The target is a Flavobacterium protein annotated as containing a gliding motility-associated GldM C-terminal domain. The site is mainly a surface of beta strands and an adjoining loop, where hydrophobic side chains lie among polar ones. The binder is a nanobody, numbered sequentially along its chain. All structures and binding outcomes here come from computer prediction, not from measurement.

Target sequence: MKRILYIFLCLPLLHFSQKKDCIYDFEEKTDSTYIKATNGKLMYEKVFGNSKEFIQFKLINNNGIPTLEFQQIQKSQDFIPVRCFNNKSKVILQLEDGKIISLISAVEDVCSNLTYIDSEKSNIRILNAYFLFTKTNYESLKKSRITVMRVHYAGESKDYIISDELQSEILNERVKPSLYFIENLECIE

Starting nanobody: QVQLQESGGGLVQAGGSLRLSCAASGRTGTLFAMGWFRQAPGKEREFVAAVIWSVGITYYADSVKGRFTISRDNAKNTVFLQMNSLKPEDTAVYYCAGRVLPDFLRSVEDADYWGKGTQVTVSS

Structure prediction before any mutation:
Amino acid sequence: MKRILYIFLCLPLLHFSQKKDCIYDFEEKTDSTYIKATNGKLMYEKVFGNSKEFIQFKLINNNGIPTLEFQQIQKSQDFIPVRCFNNKSKVILQLEDGKIISLISAVEDVCSNLTYIDSEKSNIRILNAYFLFTKTNYESLKKSRITVMRVHYAGESKDYIISDELQSEILNERVKPSLYFIENLECIE
Amino acid sequence: QVQLQESGGGLVQAGGSLRLSCAASGRTGTLFAMGWFRQAPGKEREFVAAVIWSVGITYYADSVKGRFTISRDNAKNTVFLQMNSLKPEDTAVYYCAGRVLPDFLRSVEDADYWGKGTQVTVSS
């Protein structure tokens, strides 16, 4: 009777490990490669006058190398200055527990592309780049919420407040950016 | 692989309206942008409209601005092209297109996936 009870008690403990339901935009496995990428998640949205700025993250496992994909989209009726990343660029994350985590550029020289939309009298810029984790940074990010993101672009830095809850005005979407790594890093393990 | 399937083409009188649909299936999560191109007989395929999927930002060719509206339904992986105030010059085969790379879908070379096309004929 005690042996049967121990078996049943072990089953509830397996439920506490919580299986994460991961959504992938891309997953490819061949004999020599394995790549998977999570779906994009909105991290930051700013709407001010005729200007909009969006930052989204994806996580990638590239043959065992965990990588952050950083996507920034800007729209404005005003001129939008170019932004670039180089090999010295960083994404710096302040965590709620006080740790400061740096992710380092995996790109050499990438600048935002510009187009003009005459029908909306608006400029759009798209910037996409990749950043690498270290093992120490990776584990710390799983344990604490993000509070501030500082991005070191080529030639400038900018701070982004990372909220606990973000309701997108344009996407009709609710996300929890501060929890991003806590909730999603296991998906690329 | 992504499969794109257009529907909603047909014959319409000048000044009329028509709504095209493009349903995406397969690995649709890889698409950064979706849009519409068209090809009139004897002409090259040209850009009409696109939407950046993740943020819903839309853009249009000058020839259709103010008359056509692209929209999306995230739940159904579908984009729509609402075509109003149609002109005989809008007669063409309309193609749905998808782009994987995180950049603009604006030229034929930008597209990674194509639908088979749907005919739109605007009579005067």

At the start, the binder's CDR1 lies against target F26, I73 and I126, its CDR2 against F54, Q56 and their neighbors, and its CDR3 near N113, T115 and N128. Each variant makes one replacement in the reference, the best design so far, and is compared with it.

Suppose F104W is introduced into the binder's CDR3. What happens to its predicted binding?

Result: It likely weakens. F104 rests against target N113, T115, I124 and I126, but with tryptophan the model cannot place the binder reliably. The larger double ring may be too bulky for this spot. The starting design remains the reference.

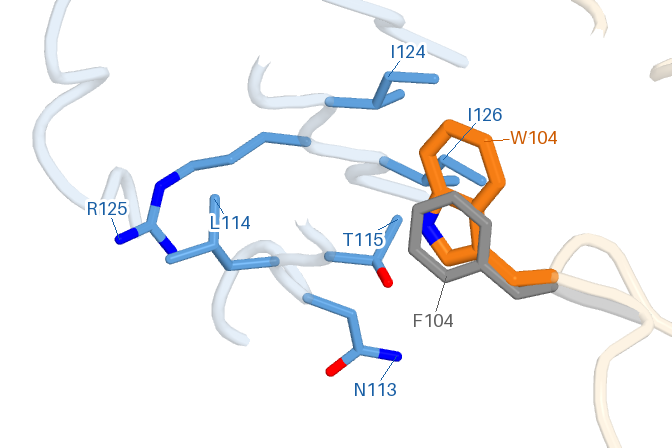
F104W, laid onto the earlier design's pose, near target N113, T115, I124 and I126, with the old side chain gray, the new one orange and target residues blue. Throughout, dashed lines are the polar contacts of just the one model drawn; a bond that most other predictions lack is treated as absent in the text.

Does F32T, in CDR1, give the binder better predicted affinity than the reference has?

Result: No, poorer affinity is predicted. The binder's F32 lies across target I73 and I126, and the threonine variant has no dependable binding position. A short, polar side chain probably cannot cover these isoleucines as a phenyl ring does.

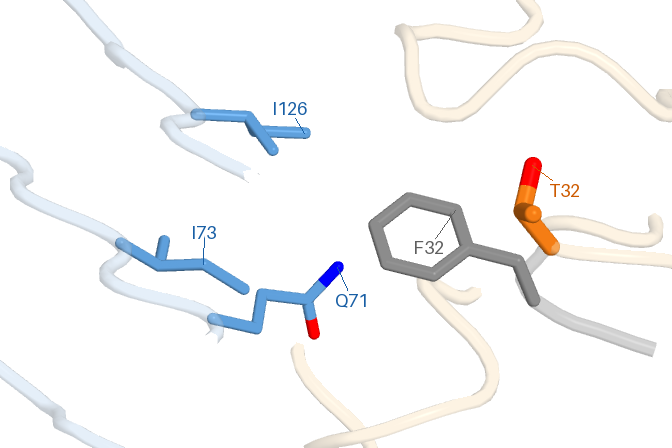
F32T with target Q71, I73 and I126.

Will the target be bound less tightly, in the model, after F32V?

Result: Yes, less tightly, according to the prediction. Valine is about the size of threonine but has a nonpolar side chain, and the binder's placement is still uncertain. This suggests that hydrophobic character alone cannot replace the ring's contact with target I73 and I126.

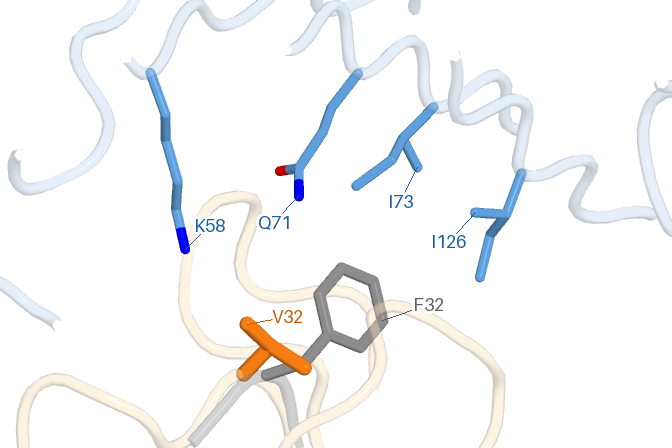
F32V, laid onto the earlier design's pose, with target K58, Q71, I73 and I126.

What would you expect if F32Y were applied to the binder?

Result: Expect weaker binding, likely. Tyrosine keeps the ring and adds only a hydroxyl, yet no reliable complex emerges. The surroundings of target I73 and I126 may offer that hydroxyl neither room nor a hydrogen-bond partner. F32 stays.

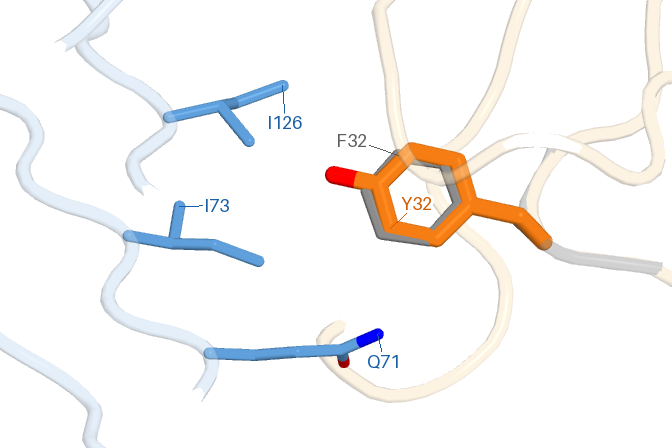
F32Y, laid onto the earlier design's pose, with target Q71, I73 and I126.

Suppose P102L is introduced into CDR3. How does predicted binding respond?

Result: It probably weakens. The binder's P102 sits against target N128, whereas the leucine variant finds no convincing position on the target. Proline is compact and restricts the backbone, so it may both fit this space and hold the loop in shape.

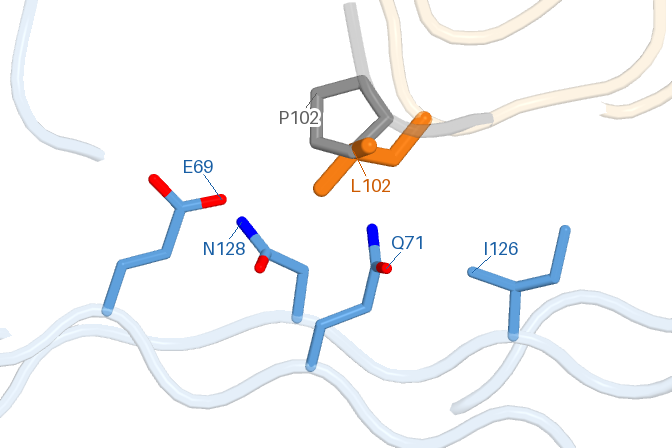
P102L with target E69, Q71, I126 and N128.

Does S54D, in CDR2, improve on the predicted affinity of the reference?

Result: No, the computed affinity is poorer. The binder's S54 forms a hydrogen bond with target Q56, and with aspartate the arrangement of the complex becomes doubtful. Aspartate is larger, charged and unable to donate a hydrogen bond from its side chain, and any of these differences could matter. The starting design is still the reference.

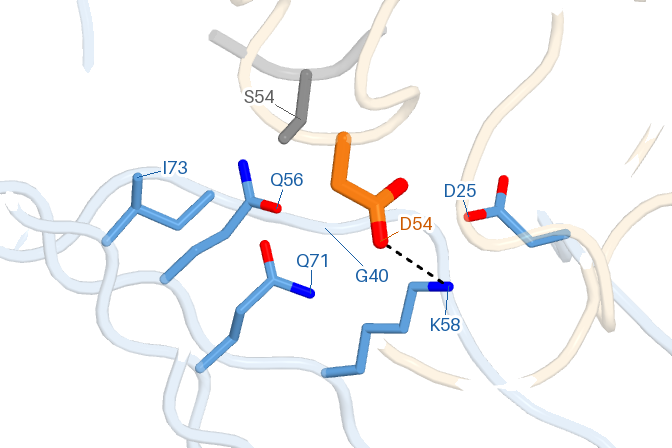
S54D with nearby target residues, including Q56, K58, Q71 and I73.

Is the target predicted to be bound less tightly after F104L in CDR3?

Result: No, more tightly, the model predicts. Leucine keeps phenylalanine's contacts with target T115 and I124 and reaches I117, while those with N113 and I126 drop away in this model. Elsewhere, binder R27 gains a salt bridge with target E28, S54 a hydrogen bond to Q71, and Y60 a backbone hydrogen bond to S119, though R106 loses its hydrogen bond to T115. A less bulky side chain may let the whole binder settle better. This variant becomes the reference.

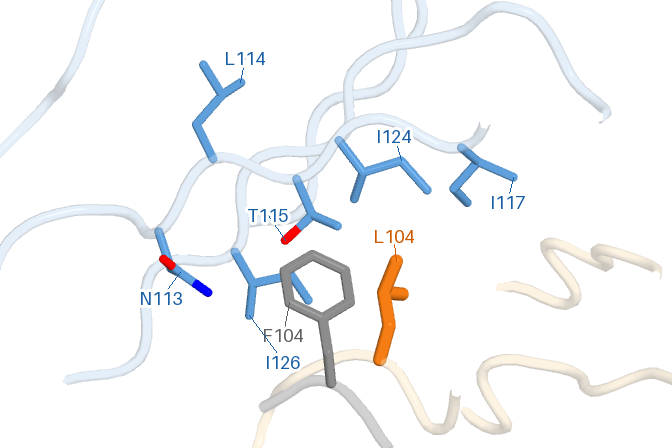
F104L with target N113, T115, I117, I124 and I126.

What would you expect from applying F32W to CDR1 of this reference?

Result: Expect much weaker binding, probably. Binder F32 now touches target Q71 as well as I73 and I126, but tryptophan leaves the complex without a trustworthy structure. Together with the tyrosine result, this suggests little tolerance for a ring larger than phenylalanine's.

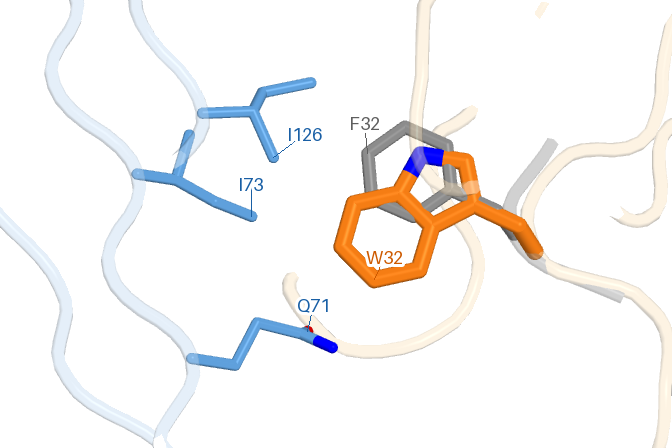
F32W with target Q71, I73 and I126.

Suppose G56L is introduced into CDR2. What happens to predicted binding?

Result: It likely improves by a large margin. Glycine, having no side chain, only grazes target I170, while leucine settles against target L171. The binder's S54 loses its hydrogen bond to Q71, but burying hydrophobic surface on this target loop plausibly outweighs that cost. The variant, carrying L56 and L104, becomes the reference.

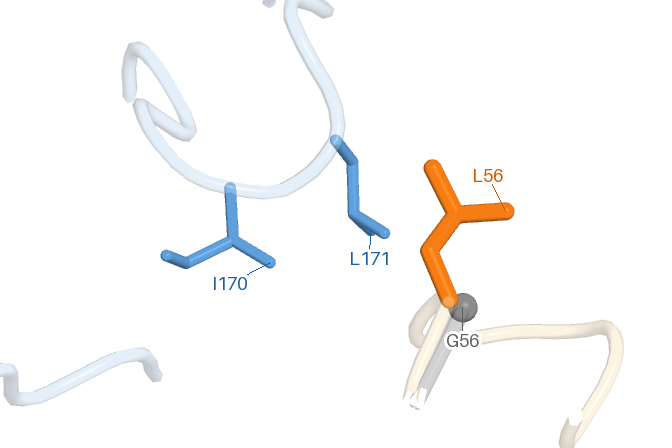
G56L with target I170 and L171.

Does R106L, in CDR3, give better predicted affinity than the reference has?

Result: No, far poorer affinity is predicted. The binder's R106 lies along target T115 and I117, and with leucine the model no longer settles on a binding position. Arginine can lay its long stem on a hydrophobic neighbor while its charged tip meets water or polar groups. Leucine lacks both the reach and the tip, which may explain the loss.

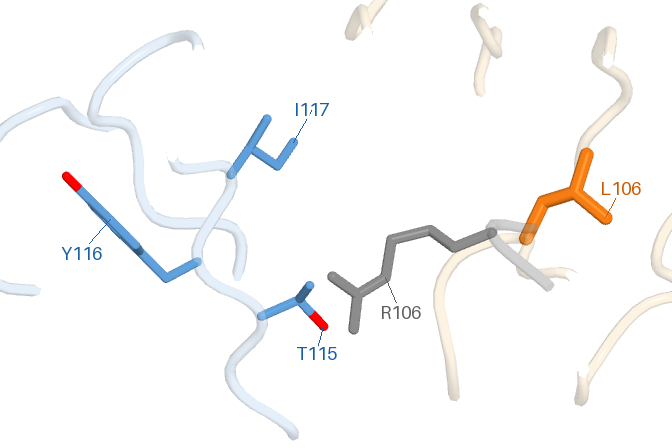
R106L with target T115, Y116 and I117.

Will the modelled hold on the target be less tight after F32M in CDR1?

Result: Yes, it is predicted to be much less tight. Methionine is hydrophobic and fairly close to phenylalanine in size, but no dependable contacts replace those with target Q71, I73 and I126. Its flexible chain may be a poor substitute for a flat, rigid ring. The reference keeps F32.

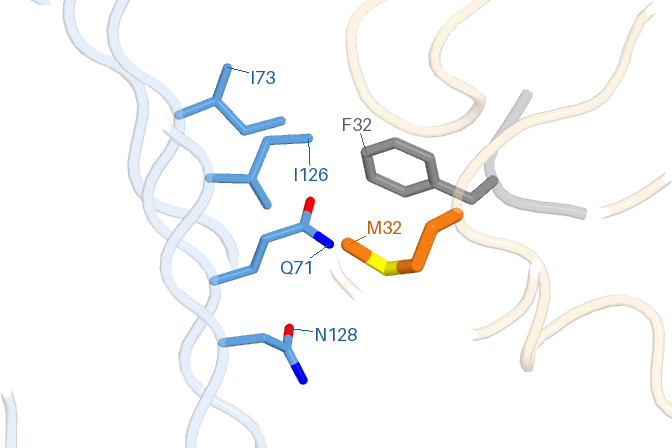
F32M with target Q71, I73, I126 and N128.

What would you expect if P102R were applied to CDR3?

Result: Expect far weaker binding, likely. Arginine retains proline's contact with target N128 and adds a salt bridge with E69, but it also brings positive charge close to target K58. Repulsion may contribute. Since uncharged leucine also lowers predicted binding, losing proline's compact rigidity may be the shared cause, and a new salt bridge does not make up for it.

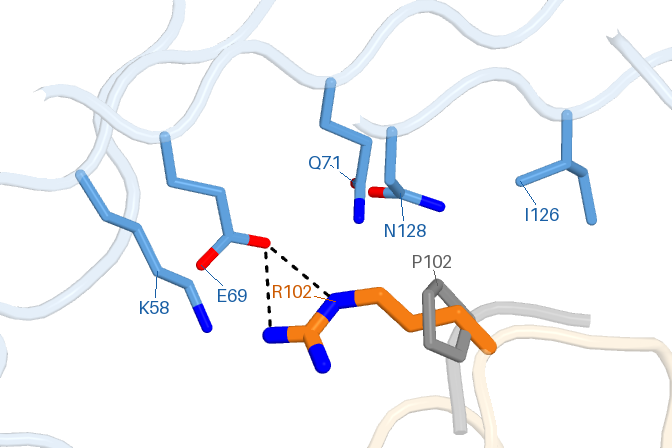
P102R with target K58, E69, Q71, I126 and N128.

Suppose L104P is introduced into CDR3. What becomes of predicted binding?

Result: It probably weakens. In the current reference, binder L104 touches target T115, I117, I124 and I126. Proline keeps these contacts except the one with I117. It offers no polar side-chain group in exchange and may force an awkward backbone shape, so smaller size alone does not appear to be enough here.

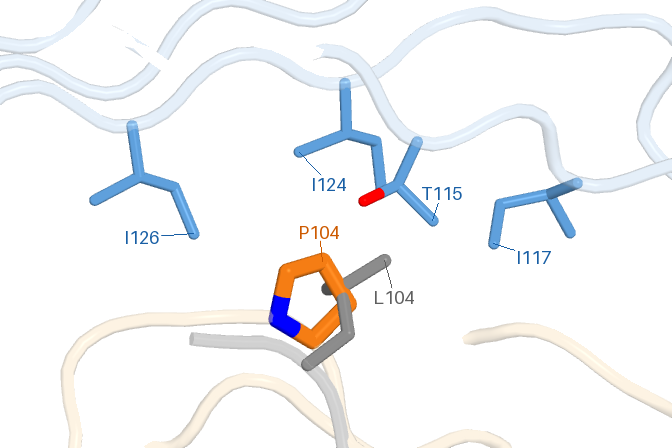
L104P with target T115, I117, I124 and I126.

Does L104T give the binder better predicted affinity than the reference has?

Result: Yes, better affinity is predicted. Threonine gives up leucine's contacts with target I117 and I126, but stays against T115 and I124 and forms a hydrogen bond with T115. Its hydroxyl and methyl groups seem well matched to this partly polar spot, and the hydrogen bond may be what separates it from proline.

The rest of the interface also adjusts. Binder I57 gains contact with target F54, T58 a backbone hydrogen bond to K75, and Y59 a contact with I124. Meanwhile binder Y59 leaves target E120, K65 loses its salt bridge with E120, and R106 leaves T115. The gain may therefore reach beyond the replaced residue. This variant, with L56 and T104, becomes the reference.

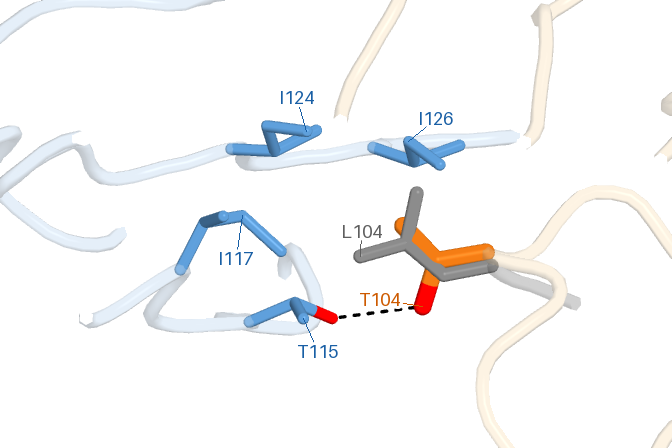
L104T with target T115, I117, I124 and I126.

Is the target predicted to be bound less tightly after R27S in CDR1?

Result: Yes, less tightly in the model. The binder's R27 leans on target F26, whereas serine makes no consistent contact with the target. Serine is probably too short to reach the aromatic ring, so R27 is retained.

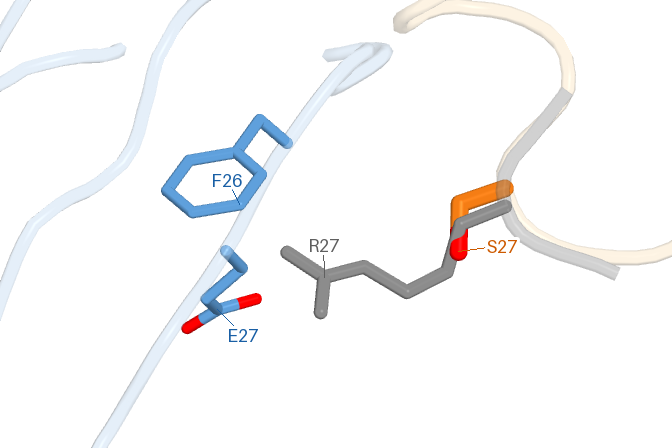
R27S with target F26 and E27.

What would you expect if D103S were applied to CDR3?

Result: Expect much weaker binding, probably. The binder's D103 rests against target N113 and forms a hydrogen bond with it, while serine only brushes N113 and I126. Binder R27 gains a salt bridge with target E28, but this does not compensate. Serine is polar, yet apparently too short to preserve the hydrogen bond.

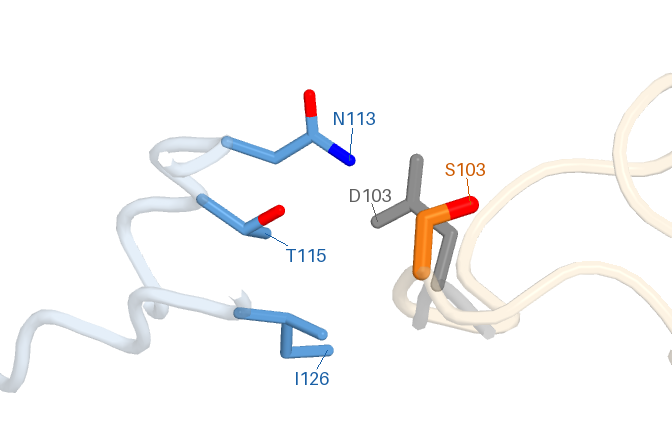
D103S with target N113, T115 and I126.

Suppose D103Y is introduced at the same position. What happens to predicted binding?

Result: It likely weakens greatly. Tyrosine still touches target N113 but lacks aspartate's hydrogen bond. Both the small and the large replacement lose that bond and the negative charge, which suggests that contact with N113 alone is insufficient. The reference keeps D103.

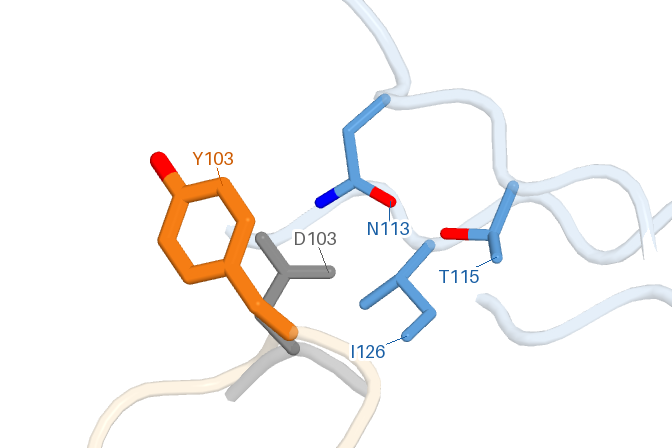
D103Y with target N113, T115 and I126.

The best design overall differs from the start by G56L and F104T, the latter reached by way of leucine. It is predicted to bind far better than the starting nanobody, and its interface is modelled with confidence.

Final nanobody: QVQLQESGGGLVQAGGSLRLSCAASGRTGTLFAMGWFRQAPGKEREFVAAVIWSVLITYYADSVKGRFTISRDNAKNTVFLQMNSLKPEDTAVYYCAGRVLPDTLRSVEDADYWGKGTQVTVSS

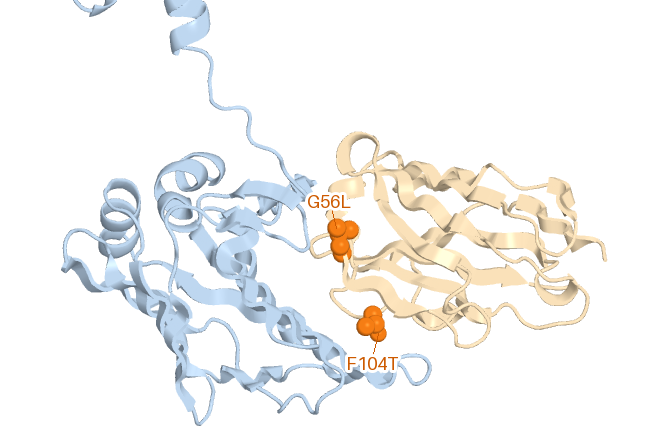
The whole final complex, with the target pale blue, the binder pale orange and the side chains that differ from the start as orange spheres.

The predictions favor a binder that covers this target's hydrophobic patches with closely fitted side chains. Binder position 32 prefers phenylalanine over target I73 and I126, beside Q71, ahead of every smaller, larger or more flexible option tried. Position 56 benefits from a hydrophobic side chain such as leucine that reaches target L171. Binder V55, I57 and Y59 add contacts with target F54, I73, I117 and I124, although no variant tests them.

At the polar parts of the site, the predictions favor well-placed hydrogen bonds: binder S54 to target Q56, D103 to N113, and a compact T104 to T115. They also favor proline at 102 against target N128, and long arginines at 27 and 106. Binder R27 reaches target F26, while R106 lies on I117 and bonds to the backbone of Y116.

The modelled outcomes argue against bulky rings or proline at binder position 104, aspartate at 54, shortening either arginine, and giving up the hydrogen bond at 103. They also discourage trading P102 for a longer side chain, including a positively charged one near target K58.